Client: The target is a sulfurtransferase TusA family protein from Bacillales: MSEPTVTESVDARGSYCPGPLMELVKTIKSAQVGDVIEILSNDEGSAKDIPVWVKKMKHELVYRKKVNDYWKIAIRKKH

The starting nanobody, numbered sequentially along its chain, is: QVQLQESGGGLVQAGGSLRLSCAASGNIDDIFVMGWYRQAPGKERELVASIFISGSTIYADSVKGRFTISRDNAKNTVYLQMNSLKPEDTAVYYCAADDFDNFYKLIEDGGDANYWGQGTQVTVSS

This is the structural model for those sequences.
Amino acid sequence: MSEPTVTESVDARGSYCPGPLMELVKTIKSAQVGDVIEILSNDEGSAKDIPVWVKKMKHELVYRKKVNDYWKIAIRKKH
Amino acid sequence: QVQLQESGGGLVQAGGSLRLSCAASGNIDDIFVMGWYRQAPGKERELVASIFISGSTIYADSVKGRFTISRDNAKNTVYLQMNSLKPEDTAVYYCAADDFDNFYKLIEDGGDANYWGQGTQVTVSS
């Protein structure tokens, strides 16, 4: 299975909840269906909130992984 | 629709404590964030504390270290434990909630939210 191409990567490290999620929502609104948006966050609360929001809004959680001291979270816009 | 019912307000001496409760009912599965706002006479309504479905919290600088927001998922109730109360904490405290579509109203729009409680008076005497 091929790894998806990230359409846009947003660096939200240094922000606290809900800053990273707000950046993701803003980016999704301007994206095209099918786009893969990655967000970087070192806030543990955001790393928990983002997947919950993504699933409820019926988007796709592509990956969520911790890299050293921060999270990389990618979603695919589905609608 | 979501209904929010507040309780626990009252009169307390400076240095005292109060615990506010906000019970949510209705379409509660749509709620992403709940919180408390307060409005003192002649002042703008301000965010006091918010709690997200994940348990993440936000506090106003003026209450950090003194107030604690918490959630009991079994009761769909949010609490605000207010310790070390000061006369400047005197205000009407409003429970508020936003859904997944509009969660940012509780944090961006200066006290605007999808759902509001009726308010409960907290009075702190010197």

Consultant: Every structure here is computed, and every gain, loss or tie is an estimate, not a measurement.

Client: What does Phe103Trp + Ile107Phe do in the binder's CDR3?

Consultant: The pair comes out ahead in the prediction and becomes the parent sequence. Trp103 keeps the target's Leu21, Met22 and Trp53, trading Val25 for Pro18, while Phe107 covers Pro18 and Met22 as isoleucine did. Larger rings may suit this nonpolar patch, though neither change can be credited alone.

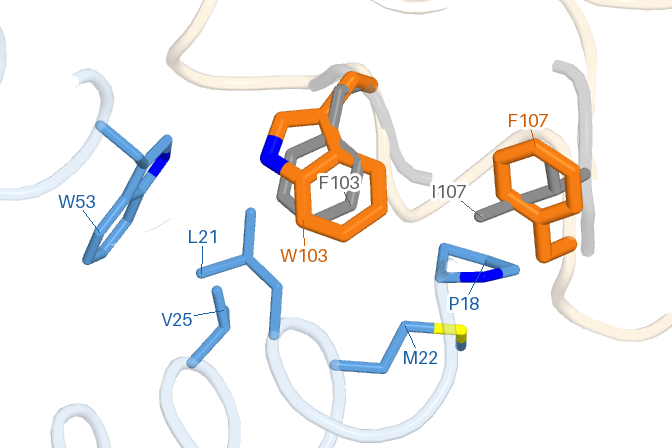
Phe103Trp + Ile107Phe, with old side chains gray, new ones orange, and the target's Pro18, Leu21, Met22, Val25 and Trp53 blue. Here and below, any dashes link polar atoms that lie close in one sampled model; the text follows the consensus of the predictions, so the two can differ.

Client: And Ser56Leu + Trp103Leu?

Consultant: Predicted affinity is far lower, so the parent sequence stays. In CDR2, Ser56 lay against the target's Cys17, while Trp103 spanned the nonpolar patch. The variant has no reliable modelled placement, leaving the cause unclear.

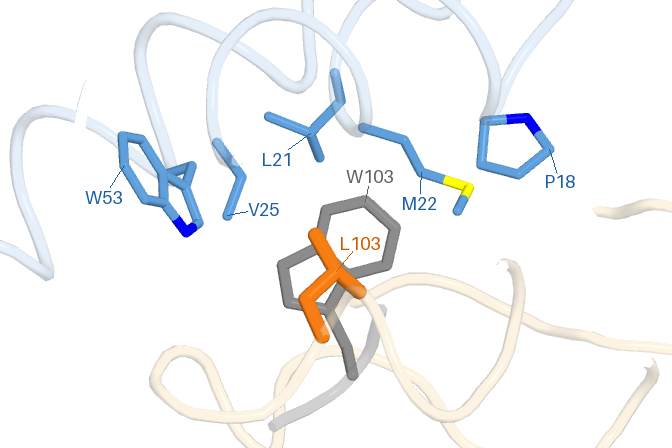
Trp103Leu beside the target's Pro18, Leu21, Met22, Val25 and Trp53.

Client: How does Phe52Lys + Ile58Leu fare in CDR2?

Consultant: It scores below the parent sequence and is dropped. Lys52 gains a salt bridge to the target's Asp49, but both changed positions lose their hold on Pro18 in the target's loop. The charge pair apparently cannot replace that packing.

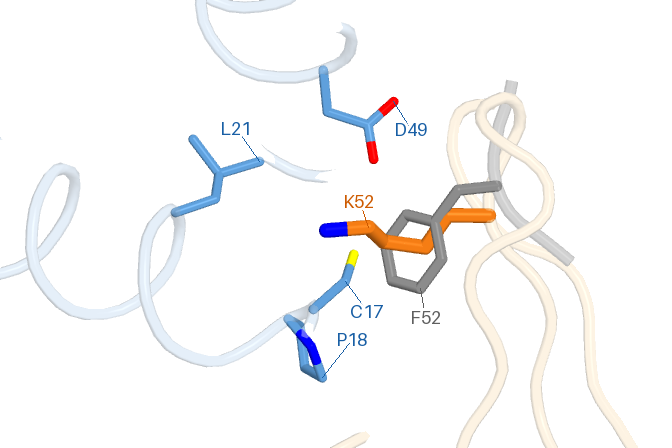
Phe52Lys near the target's Cys17, Pro18, Leu21 and Asp49.

Client: What about Glu108Leu in CDR3?

Consultant: The predicted effect is neutral, and Glu108 stays. Either side chain only grazes the target's Met22, so a greasier residue probably has little to bury.

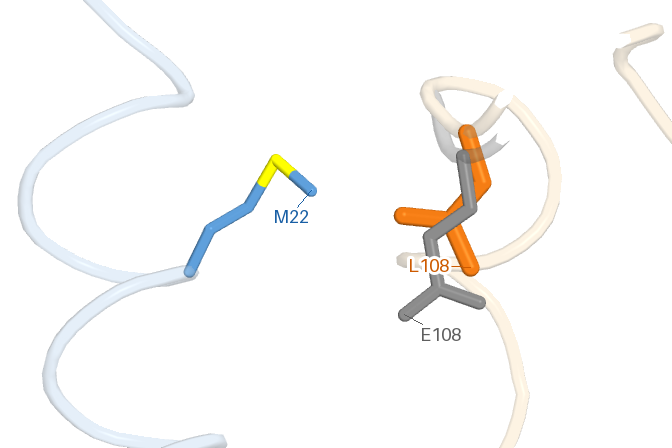
Glu108Leu beside the target's Met22.

Client: What happens with Ser54Tyr in CDR2?

Consultant: The modelled interaction gets weaker, so serine remains. It hydrogen-bonds to the target's Asp49, whereas tyrosine rests against Lys48 and Val52 without those bonds. A short polar side chain seems better placed to meet the carboxylate.

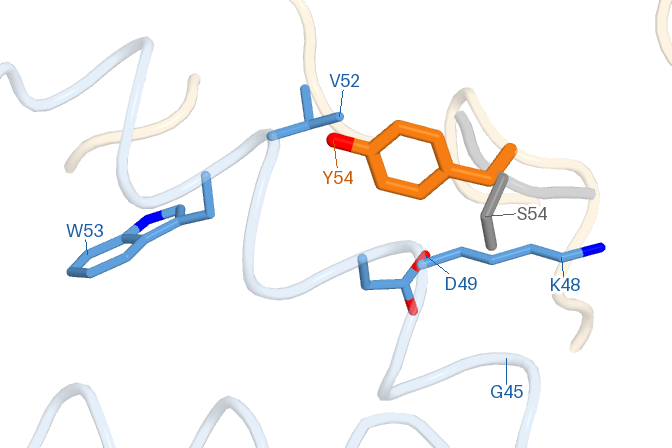
Ser54Tyr among the target's Gly45, Lys48, Asp49, Val52 and Trp53.

Client: And Tyr104Met in CDR3?

Consultant: Predicted affinity is higher, and Met104 joins the parent sequence. Tyrosine touched the target's Met22, Val25 and Lys29; methionine keeps only the first two. Its flexible chain may fit that nonpolar pair better, but the contacts alone don't explain the gain.

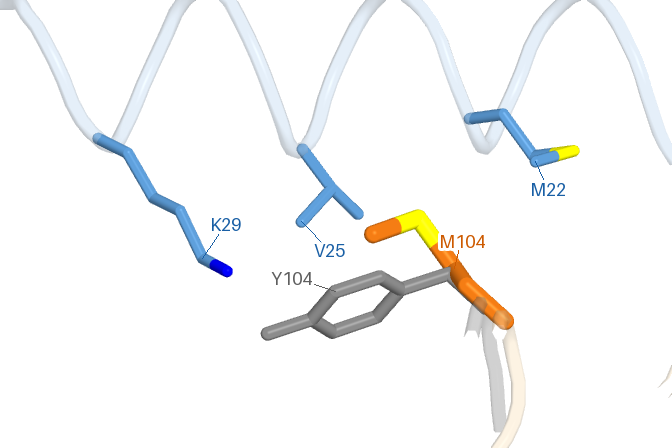
Tyr104Met near the target's Met22, Val25 and Lys29.

Client: Where does Ser56Gly + Phe100Ile land?

Consultant: Far behind in the prediction, so neither is kept. Glycine forfeits Ser56's hydrogen bonds to the target's Asp49 and Gly45 backbone. In CDR3, Ile100 still touches the target's Trp53 and Lys56 and reaches Met57, but loses Val52 and a backbone hydrogen bond to Trp53. The binder's Asp30 also loses its salt bridge to Lys56. Either change could be responsible.

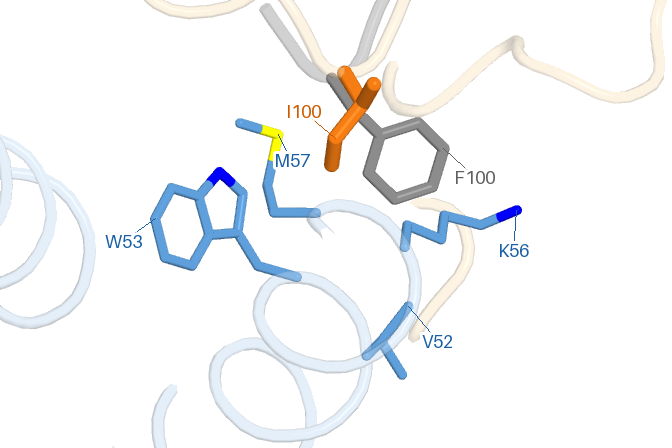
Phe100Ile against the target's Val52, Trp53, Lys56 and Met57.

Client: What does Asp101Arg do in CDR3?

Consultant: It scores level with the parent sequence, which stands. Both residues lean on the target's Met57, suggesting that charge matters little here.

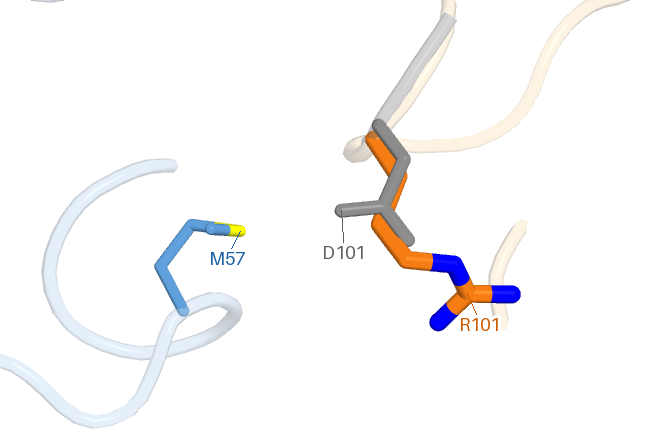
Asp101Arg beside the target's Met57.

Client: How about Phe52Thr?

Consultant: The predicted effect is negative, and Phe52 stays. Threonine hydrogen-bonds to the target's Asp49 but abandons Cys17 and Pro18, and the binder's Phe32 slips off the target's Trp53. As with lysine, a polar link seems a poor exchange for a ring covering the loop.

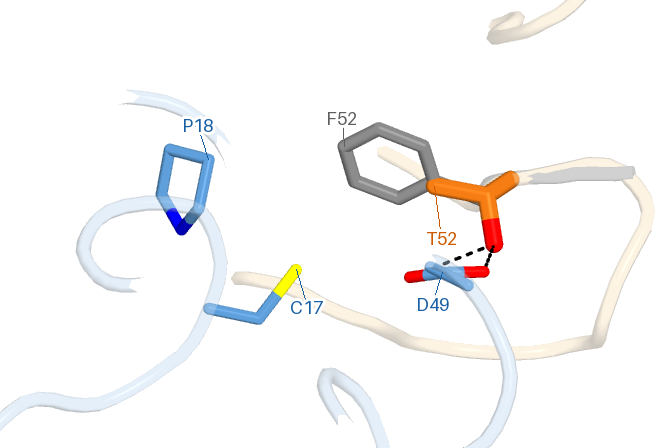
Phe52Thr near the target's Cys17, Pro18 and Asp49.

Client: And Asp101Pro?

Consultant: It comes out behind in the prediction and is discarded. Contact with the target's Met57 survives, but the binder's Ser54 stops packing against Lys48 and Asp49, and Ser56 loses its bond to Gly45. Since arginine is tolerated, proline's constrained backbone may be shifting how the binder sits.

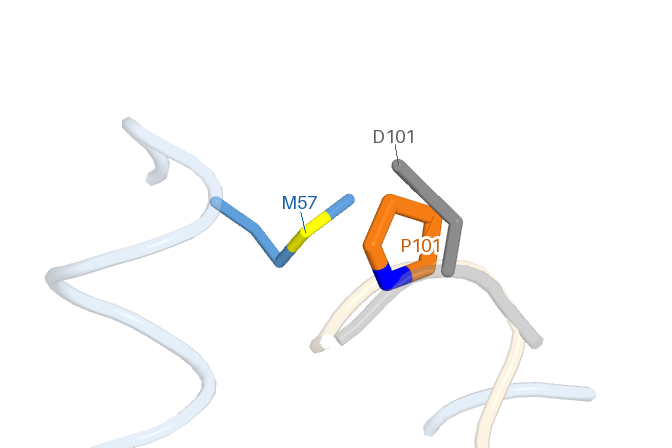
Asp101Pro beside the target's Met57.

Client: What comes of Asp29Trp + Phe52Tyr?

Consultant: The modelled interaction gets much weaker, and the parent sequence holds. Asp29, in CDR1, only brushed the target's Lys56, while Phe52 covered Cys17 and Pro18. No dependable arrangement emerges for the variant, so I can't separate the added bulk from the added hydroxyl.

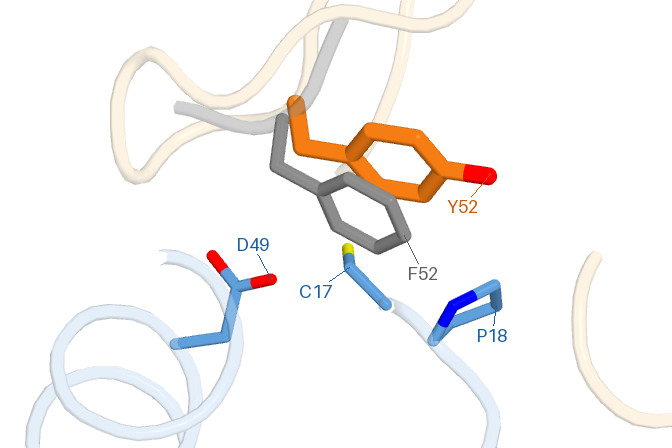
Phe52Tyr with the target's Cys17, Pro18 and Asp49.

Client: What about Ser54Thr + Ile58Val?

Consultant: This scores above the parent sequence and replaces it. Thr54 preserves the hydrogen bond to the target's Asp49 while trading contact with Lys48 for Val52. The smaller Val58 keeps Cys17 and releases Pro18. Threonine's extra methyl plausibly adds packing without sacrificing the hydroxyl, although the two changes' shares are unknown.

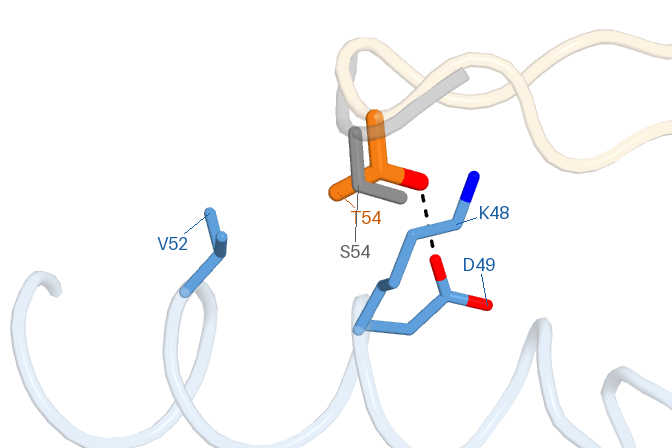
Ser54Thr beside the target's Lys48, Asp49 and Val52.

Client: And Phe32Trp + Phe107Leu?

Consultant: Predicted affinity is much lower, so both are dropped. In CDR1, Trp32 adds the target's Asp49 and Val52 to phenylalanine's Leu21 and Trp53, and Leu107 still meets Pro18. Elsewhere, the binder's Ser56, Val58 and Phe100 lose the target's Gly45, Cys17 and Val52, respectively. This trial alone cannot assign the cost.

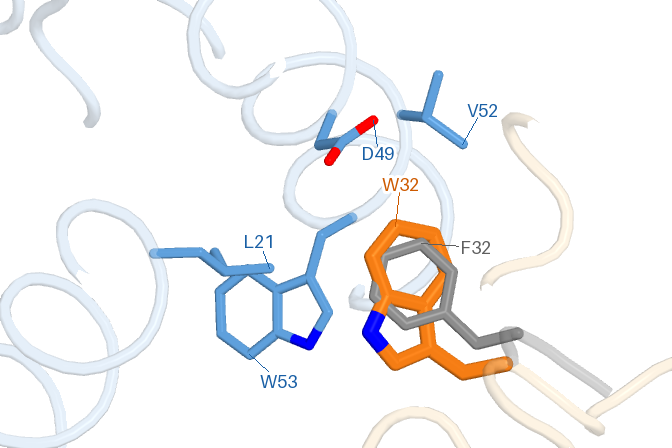
Phe32Trp among the target's Leu21, Asp49, Val52 and Trp53.

Client: How does Thr54Leu + Phe107Gln compare?

Consultant: It scores far below the parent sequence, which is retained. Leu54 packs against the target's Lys48, Asp49 and Val52 but has no hydroxyl to bond with Asp49. Gln107 leaves Pro18 and finds no stable partner. The binder's Asp30 salt bridge also goes, and these losses may compound.

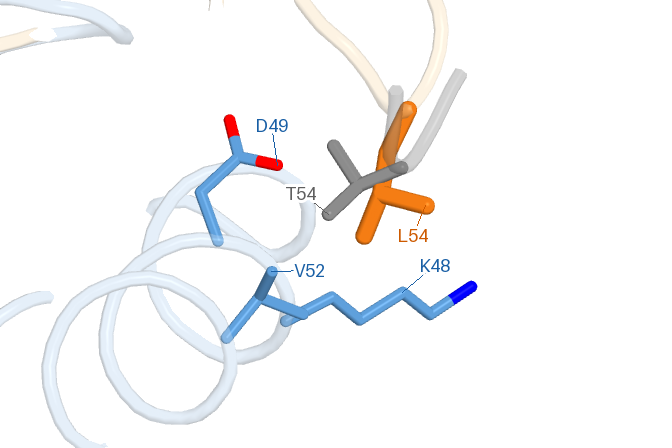
Thr54Leu near the target's Lys48, Asp49 and Val52.

Client: What does Asp101Ala do?

Consultant: Predicted affinity is essentially unchanged, so Asp101 stays. Alanine hardly reaches the target's Met57, which implies that this contact contributes little.

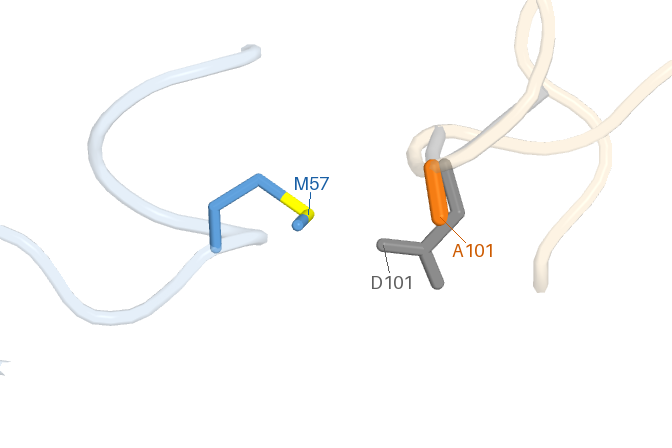
Asp101Ala beside the target's Met57.

Client: And Asp29Glu + Asp101Gln?

Consultant: The pair ties in the prediction and isn't adopted. Glu29 skims the target's Lys56 as aspartate did, Gln101 loosens the contact with Met57, and the binder's Trp103 picks up Val25. Both changed positions look peripheral.

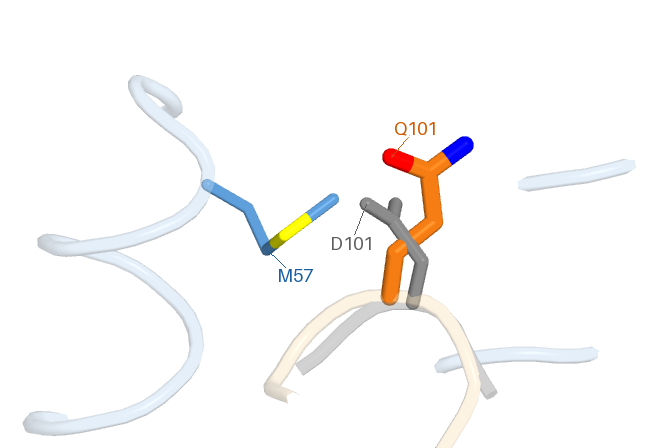
Asp101Gln beside the target's Met57.

Client: What about Phe32Trp alone?

Consultant: The modelled interaction stays about as strong, and Phe32 remains. Tryptophan again adds the target's Asp49 and Val52, perhaps offset by the binder's Ser56 losing Gly45 and Phe100 losing Val52. The earlier large drop therefore probably comes from Phe107Leu, alone or in combination, even though leucine still touches Pro18.

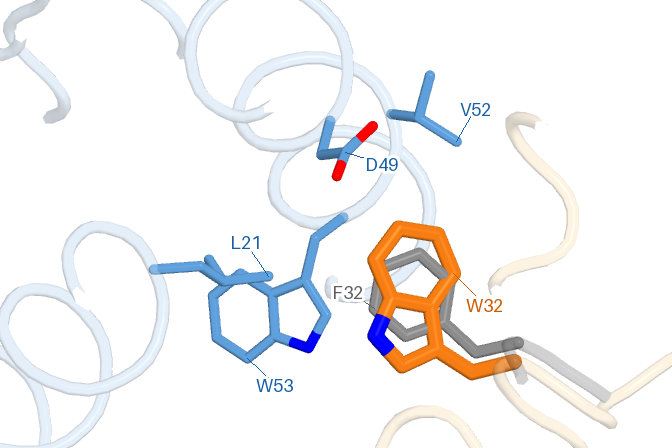
Phe32Trp with the target's Leu21, Asp49, Val52 and Trp53.

Client: Which design is best overall?

Consultant: The one carrying Ser54Thr + Ile58Val + Phe103Trp + Tyr104Met + Ile107Phe. It comes out far ahead of the start in the prediction, with moderate confidence in its interface.

Its sequence is: QVQLQESGGGLVQAGGSLRLSCAASGNIDDIFVMGWYRQAPGKERELVASIFITGSTVYADSVKGRFTISRDNAKNTVYLQMNSLKPEDTAVYYCAADDFDNWMKLFEDGGDANYWGQGTQVTVSS

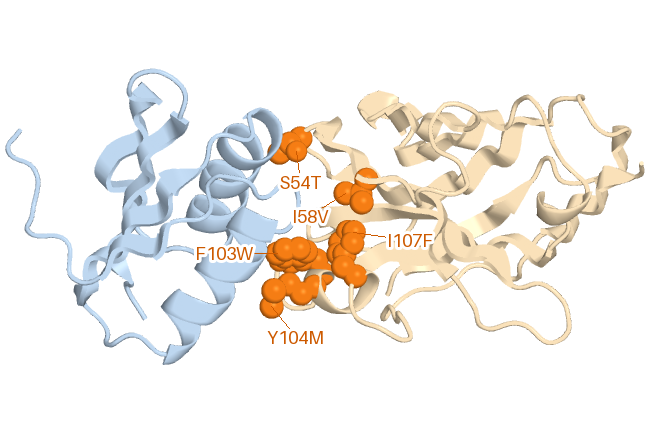
The final complex, with the target pale blue, the binder pale orange, and side chains that differ from the start as orange spheres.

Client: So what does this target want from a binder?

Consultant: The predictions favor broad nonpolar cover of the target's Cys17, Pro18, Leu21, Met22 and Val25. The binder supplies it with aromatic rings at 52, 103 and 107, methionine at 104 and a compact valine at 58. Its Phe32 and Phe100 meet the target's Trp53, with Ile53 on Val52, and position 32 also accepts tryptophan.

At the target's Asp49, they favor small hydroxyl side chains, the binder's Thr54 and Ser56, while its Asp30 pairs with the target's Lys56. The evidence for positions 56, 58, 100, 103 and 107 comes only from paired changes, and Asp30 and Ile53 are never varied.

They disfavor bulky residues at binder position 54, replacing Phe52 with a polar residue to reach Asp49, giving up the ring at 107, and proline at 101. The other changes tried at 101, and leucine at 108, bring no predicted gain.